The target is a DUF6841 domain-containing protein. The binder, a minibinder of 73 residues, sits against one of its helices and the neighbouring strands and loops.

Target sequence: MTHTDLAAVANEAQAWFDSYVETFIGLAAKGSTDPAPLLSYFSVPISMTTGTAHTVLTSAEALSQGLAQELRELRDADYGGSKALDPVVRALNERAAHIEVTWVRQDSQGREFQRVRVLYLAARTDTGWRTVASVILAG

Starting binder sequence: NPEFRRIRRKNAAKMQASIDEFLRDAAEQGADVSDAEKAAVATFIEQQFESRLDFALRKYADENGLSVDDDLQ

A model of the two together, with the target as the first chain:
Amino acid sequence: MTHTDLAAVANEAQAWFDSYVETFIGLAAKGSTDPAPLLSYFSVPISMTTGTAHTVLTSAEALSQGLAQELRELRDADYGGSKALDPVVRALNERAAHIEVTWVRQDSQGREFQRVRVLYLAARTDTGWRTVASVILAG
Amino acid sequence: NPEFRRIRRKNAAKMQASIDEFLRDAAEQGADVSDAEKAAVATFIEQQFESRLDFALRKYADENGLSVDDDLQ
């Protein structure tokens, strides 16, 4: 067996994550509430863990409805864009990557209204990379 | 501090309006989302508004030379 080139896996995960970010920001910035372009970036089931809750969405329909509501919230907040601070992208093996980013969300005038650090566990599946879990990191 | 209370009330109202809109929209569309999944999505919405509240309180405190810990007591 050839040694896995983890740098190549990390580069692939990075490109996939950049595509996700570009898609999300593009939708939110133009006020779209259609979550369909985002669905391929996530696995179902998907877990989300914070300091106060652990939740699991087990259907694509639930995921779609949750994403649509988030897009509506961003439109109502006059969303203008996000900045990605202090990124980490690390291949864990041939099929998994650890991604961390601090998101700074800004309105159309560049005023920050939300900041959160998120850990993503991504998996390379038969149909491409997908987020399988996310964690909201403490402060 | 009355401004901290105002920020909290505004955020809570927006959060509840967002949850209500999600539930109403899902019902109107006949979406096949279980009660457990509705609760999970509502929790996700709450998490987003908790993050926005924390930011708003810290920003107001910083801009006014206040401590969030002291003024939230």

The target helix is largely polar, presenting E61, Q65, Q69, E70, R72, E73 and D76 around the small A62 and G66. T58 and S59 lie in the loop leading into it, and the adjoining surface includes M48, T55, L57 and the stretch from E112 to V116. The binder meets this site with two helices and the loop between them.

None of these binders has been made or tested; all structures and binding effects are predictions. Each variant is compared with the baseline, the best design so far, which at first is the starting sequence.

Binder E37, in helix 2, hydrogen-bonds to target T58 and S59 and rests against A62. What is the verdict on E37V: tighter, looser or the same binding?

Much looser, by prediction. The binder shifts, and V37 lies against target E61 and Q65 instead. A valine side chain cannot form hydrogen bonds, so the substitution probably removes an anchor on the target loop.

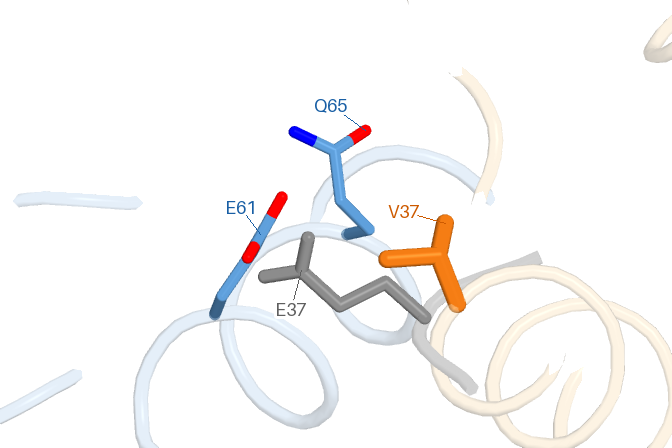
E37V near target E61 and Q65, with the old binder laid onto the new pose; the old side chain is gray, the new one orange and the target residues blue. Here and below, any dashes link polar atoms that lie close in one sampled model; the text goes by what most predictions agree on, which may be fewer bonds.

Binder A26, in helix 1, only grazes target Q65. Does A26Y favour binding or disfavour it?

It strongly disfavours predicted binding. Y26 lies against target Q65 and hydrogen-bonds to the backbone of A62, but binder D32 loses its backbone hydrogen bond to target E61. The ring may be too bulky to fit without disturbing its neighbours.

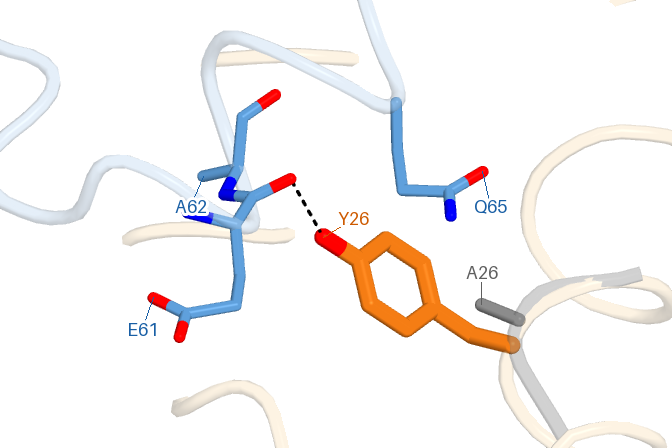
A26Y with target E61, A62 and Q65.

Binder E21, in helix 1, touches and hydrogen-bonds to target Q69, close to the like charge of D76. Is E21K something I'd regret ordering?

Probably; predicted binding gets far worse. The binder can no longer be placed reliably, so there are no contacts to explain why. Reversing a charge near a like charge is no guarantee of a gain.

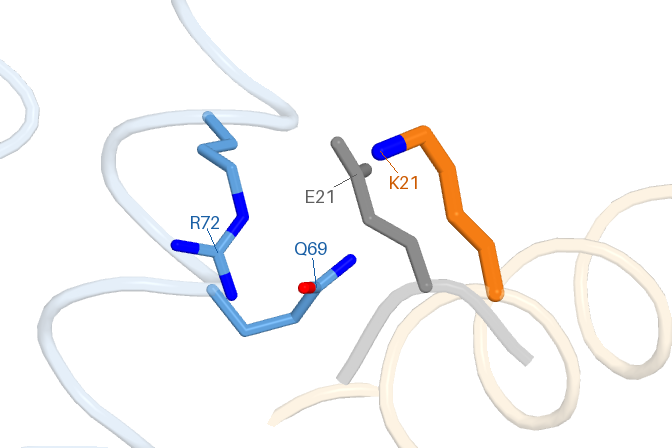
E21K with target Q69 and R72.

In what direction, if any, would E37L move binding, with leucine replacing the glutamate that bonds to target T58 and S59?

Sharply downward, as computed. No dependable structure of the complex emerges. Leucine is nearer to glutamate in size than valine is, which suggests that the missing polar group is the problem.

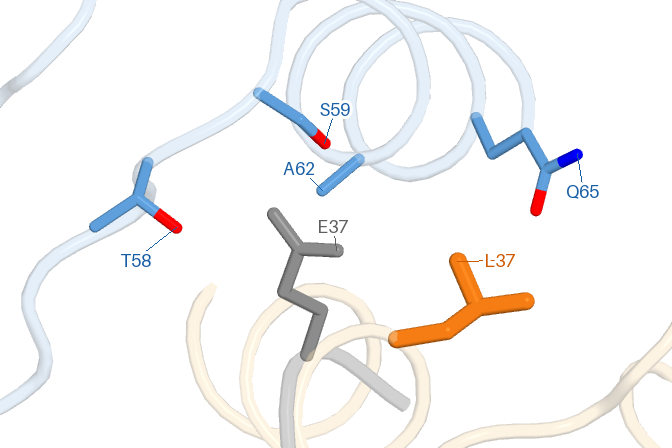
E37L with target T58, S59, A62 and Q65.

E37H swaps that same partner of target T58 and S59 for a polar ring. Tighter, looser or the same?

Far looser in the prediction, with the binder's placement again uncertain. Histidine can form hydrogen bonds, but presumably cannot imitate a carboxylate accepting them from the loop's hydroxyls and backbone.

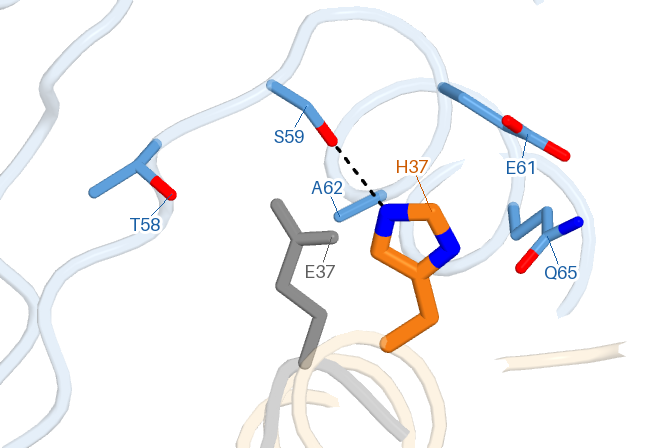
E37H with target T58, S59, E61, A62 and Q65.

Binder S18, in helix 1, hydrogen-bonds to target Q69 and E73. Does S18F help binding or hinder it?

It is predicted to hinder it greatly. F18 spreads across target Q69, R72, E73 and D76 without the serine's hydrogen bonds, and binder E21 loses its hold on Q69. A new salt bridge from binder K14 to target D76 does not compensate. This polar patch seems to suit a small hydrogen-bonding residue.

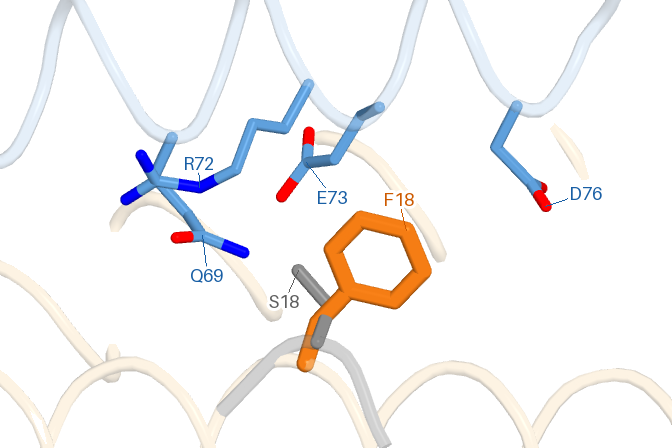
S18F with target Q69, R72, E73 and D76.

Binder S18 bonds to target Q69 and E73, and binder F49, in helix 2, also leans on E73. Would I regret ordering S18D/F49K?

Very likely; modelled binding is much weaker, and no trustworthy pose results. Aspartate could be repelled by target E73, but the blame cannot be divided between the two substitutions.

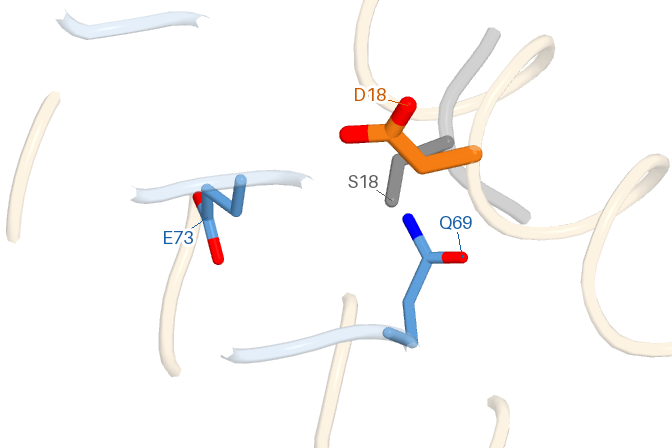
S18D with target Q69 and E73.

Binder R52, in helix 2, forms a salt bridge with target E73 and a hydrogen bond with Q114, though it lies near the positive R105. Which way, if any, would R52H move binding?

Steeply downward, by prediction. H52 touches target F113 and Q114 but keeps neither polar interaction, and binder Q48 loses its hydrogen bond to target R105. Histidine is probably too short and too weakly charged to stand in for arginine.

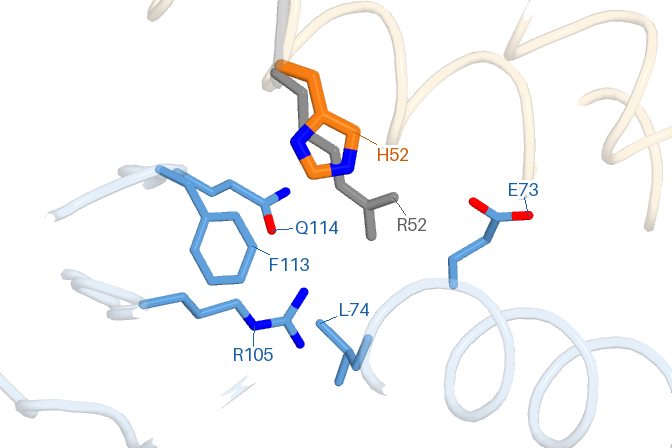
R52H with target E73, L74, R105, F113 and Q114.

Binder S51, in helix 2, sits against target Q114 and hydrogen-bonds to it. What is the verdict on S51R?

Looser, as modelled. R51 reaches target Q114, V116 and I136, but both it and binder R52 now lack a hydrogen bond to Q114. The wider contact apparently does not repay that loss.

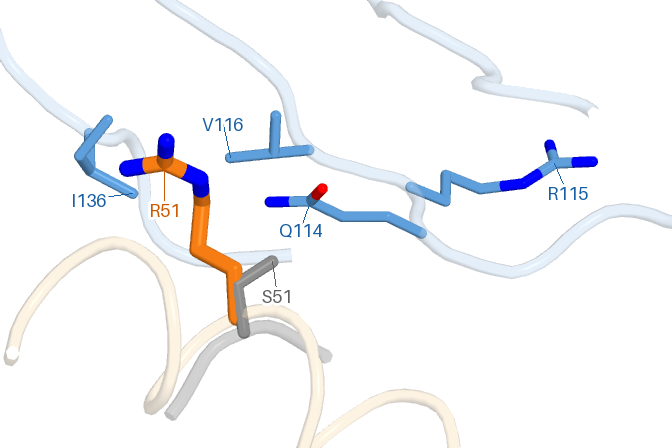
S51R with target Q114, R115, V116 and I136.

E37D shortens the acidic side chain that bonds to target T58 and S59 and touches A62. Does it favour binding or disfavour it?

It favours predicted binding, and this variant becomes the baseline. D37 keeps the hydrogen bonds, adds one to the backbone of target T58, and nestles against L57, T58 and A62. Taken with the valine, leucine and histidine variants, this suggests that the loop wants a carboxylate, best held on a short side chain.

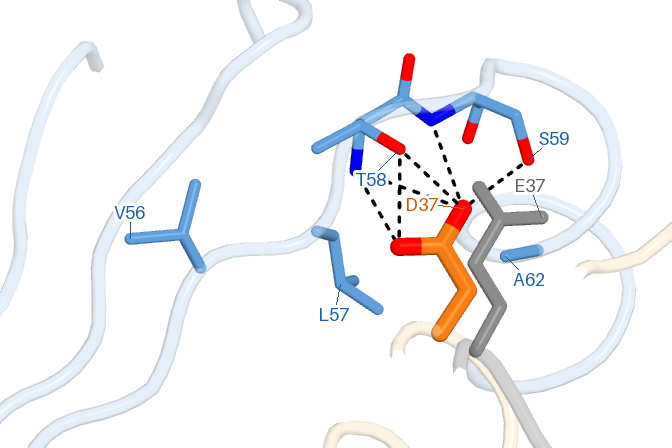
E37D with target V56, L57, T58, S59 and A62.

Binder E50, in helix 2, just brushes target T52. Is E50H an order I'd regret?

Not really; predicted binding is about the same, and the substitution is not kept. H50 makes no lasting contact with the target, as might be expected at the edge of the interface.

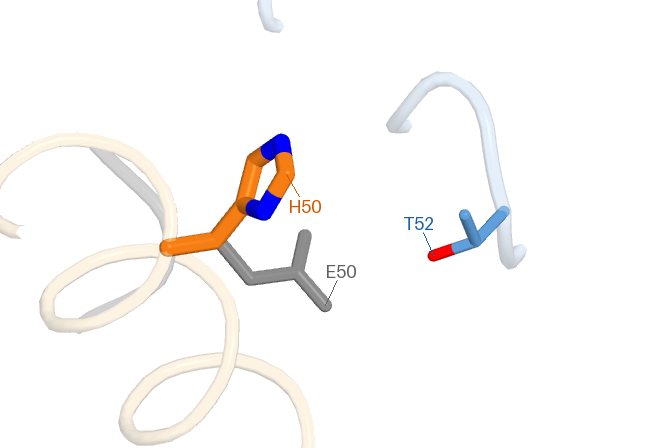
E50H with target T52.

Binder A26 skims target Q65, while binder F44, in helix 2, lies against target M48 and E70. In what direction, if any, would A26V/F44N move binding?

Upward, by prediction, and both substitutions join E37D in the baseline. V26 settles against target Q65, and N44 keeps contact with M48 while hydrogen-bonding to T55. Valine may fill a space too small for tyrosine, and asparagine may suit the partly polar surface, but neither is tried alone, so neither can be given the credit.

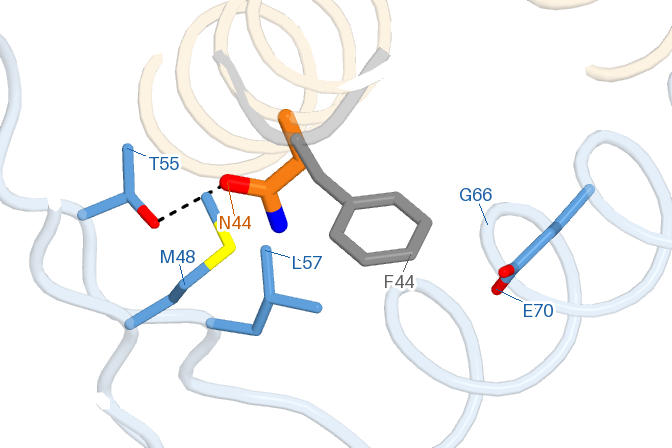
F44N with target M48, T55, L57, G66 and E70.

Binder F4, early in helix 1, has no persistent contact with the target. Is binding tighter, looser or the same with F4M?

About the same, as computed. M4 does not engage the target either, which probably explains the indifference. The baseline keeps F4.

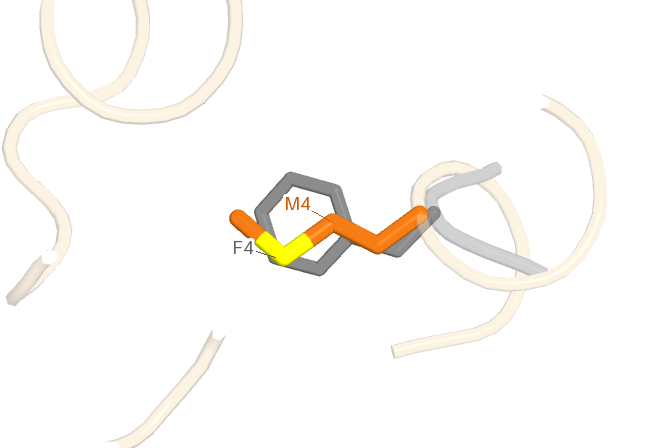
F4M, with no target residue near enough to draw.

Binder V33, in the connecting loop, rests on target E61 and A62. Does V33K work for binding or against it?

Against it, in the prediction. K33 finds no stable partner, even with the acidic E61 nearby. Binder V26 also loses contact with target Q65, and binder N44 its hydrogen bond to target T55. The compact valine may help seat the loop and the helices on either side.

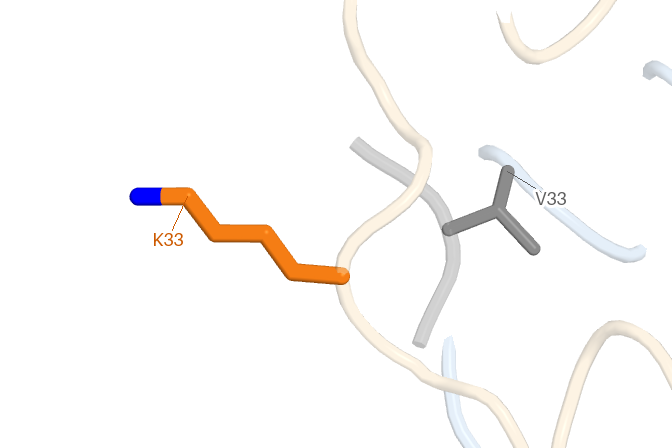
V33K, with the old binder laid onto the new pose and no target residue near enough to draw.

Binder V33 touches target E61 and A62, and binder D37 grips target T58 and S59. Would I be sorry to have ordered V33A/D37E?

Probably; binding is expected to get worse. A33 only grazes target Q65, and E37 keeps the hydrogen bonds but no longer packs against L57 and T58. The result agrees with the earlier preference for aspartate, although the smaller residue at position 33 may also contribute.

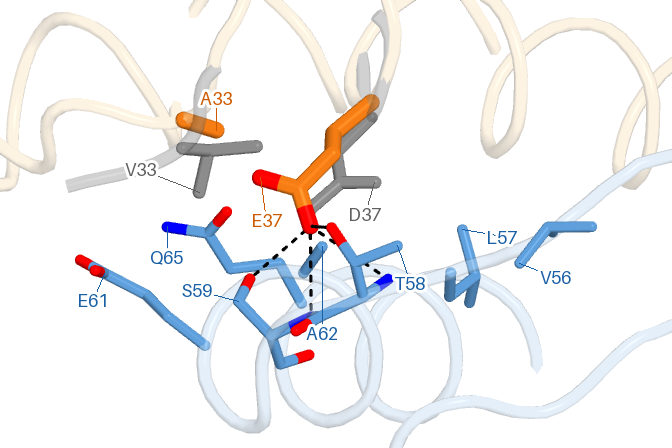
V33A/D37E with target residues including L57, T58, S59, E61, A62 and Q65.

Binder F55, in helix 2, covers target E112, F113, Q114 and R115. Where, if anywhere, would F55V move binding?

Nowhere much; predicted binding stays put, and F55 is retained. V55 touches the same target residues, so the aromatic ring does not appear essential.

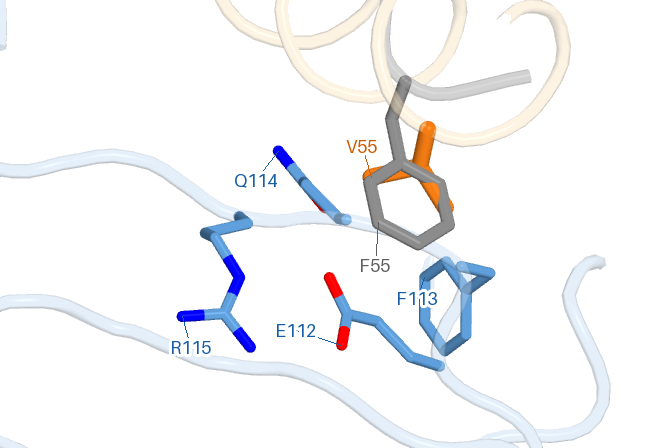
F55V with target E112, F113, Q114 and R115.

Binder Q48, in helix 2, hydrogen-bonds to target R105 and Q114. What is the verdict on Q48R?

Tighter, by prediction, and Q48R is added to the baseline. R48 lies along target E70 and forms salt bridges with E70 and E73. Binder R52 loses its hydrogen bond to target Q114 but is also no longer close to the like charge of R105. A long, positive side chain probably complements this acidic face of the target helix.

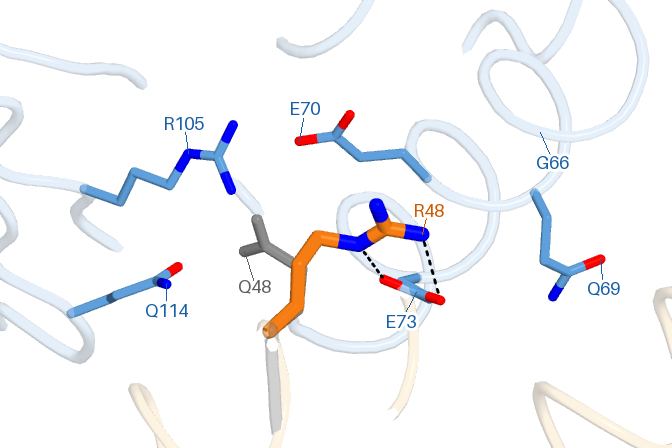
Q48R with target residues including E70, E73, R105 and Q114.

Binder V41, in helix 2, fits against target L57 and G66. Does V41H favour binding or disfavour it?

It disfavours modelled binding. H41 keeps those contacts and adds a hydrogen bond to the backbone of target A62, but binder D37 loses its bond to the backbone of target S59. The larger ring may be nudging that anchor out of position.

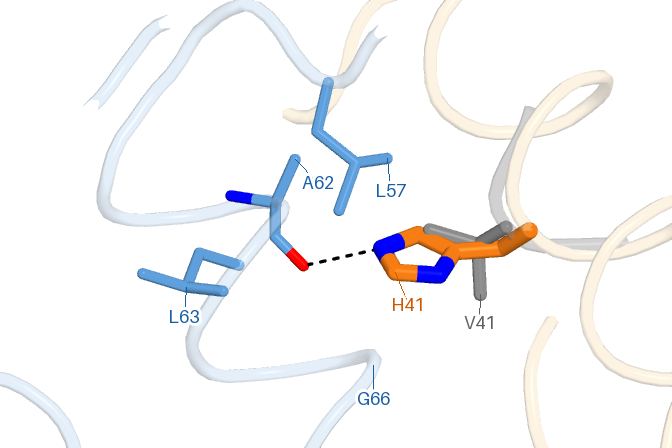
V41H with target L57, A62, L63 and G66.

In the baseline, binder loop residue D32 makes only glancing contact with target S59 and E61, as does binder K59, in helix 2, with target E112. Is D32E/K59E something I'd regret ordering?

Not really; computed binding is essentially unchanged, and the pair is not carried forward. E32 and E59 remain just as marginal, probably too peripheral for length or charge to matter much.

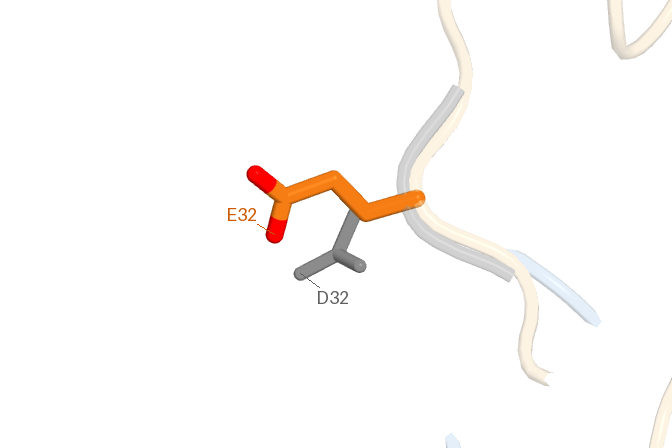
D32E, with no target residue near enough to draw.

The best design overall is A26V/E37D/F44N/Q48R. It is predicted to bind far better than the starting binder, and its interface is modelled with confidence.

Its sequence: NPEFRRIRRKNAAKMQASIDEFLRDVAEQGADVSDADKAAVATNIEQRFESRLDFALRKYADENGLSVDDDLQ

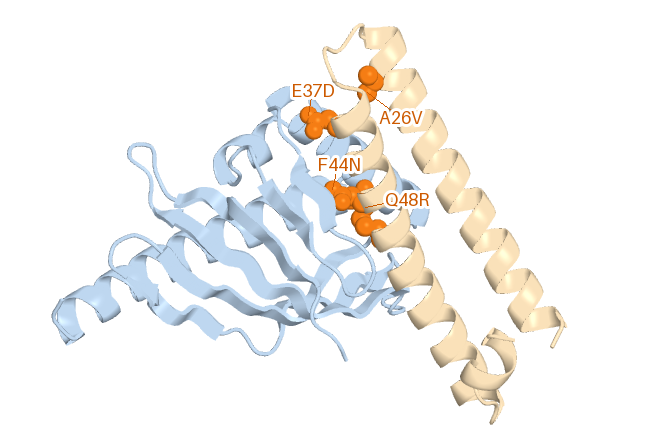
The whole final complex, with the target pale blue, the binder pale orange and the side chains that differ from the start as orange spheres.

What, then, does this target want from a binder?

The predictions favour a short carboxylate at binder position 37 to hold target T58 and S59, and arginine at 48 to pair with target E70 and E73. They favour keeping the binder's polar S18 and E21 opposite target Q69, and its S51 and R52 beside target Q114. Compact valines suit positions 33 and 41, which face the target's small A62 and G66. Valine at 26 and asparagine at 44, meeting target Q65 and T55 respectively, are supported as a pair. Binder positions 4, 32, 50, 55 and 59 tolerate the substitutions tried.

The predictions argue against removing the acid at 37, reversing the charge at 21, shortening R52 to histidine, or putting large side chains at 18, 26, 33, 41 or 51. On this surface, a bigger residue that gains contact often does so at the cost of an existing hydrogen bond.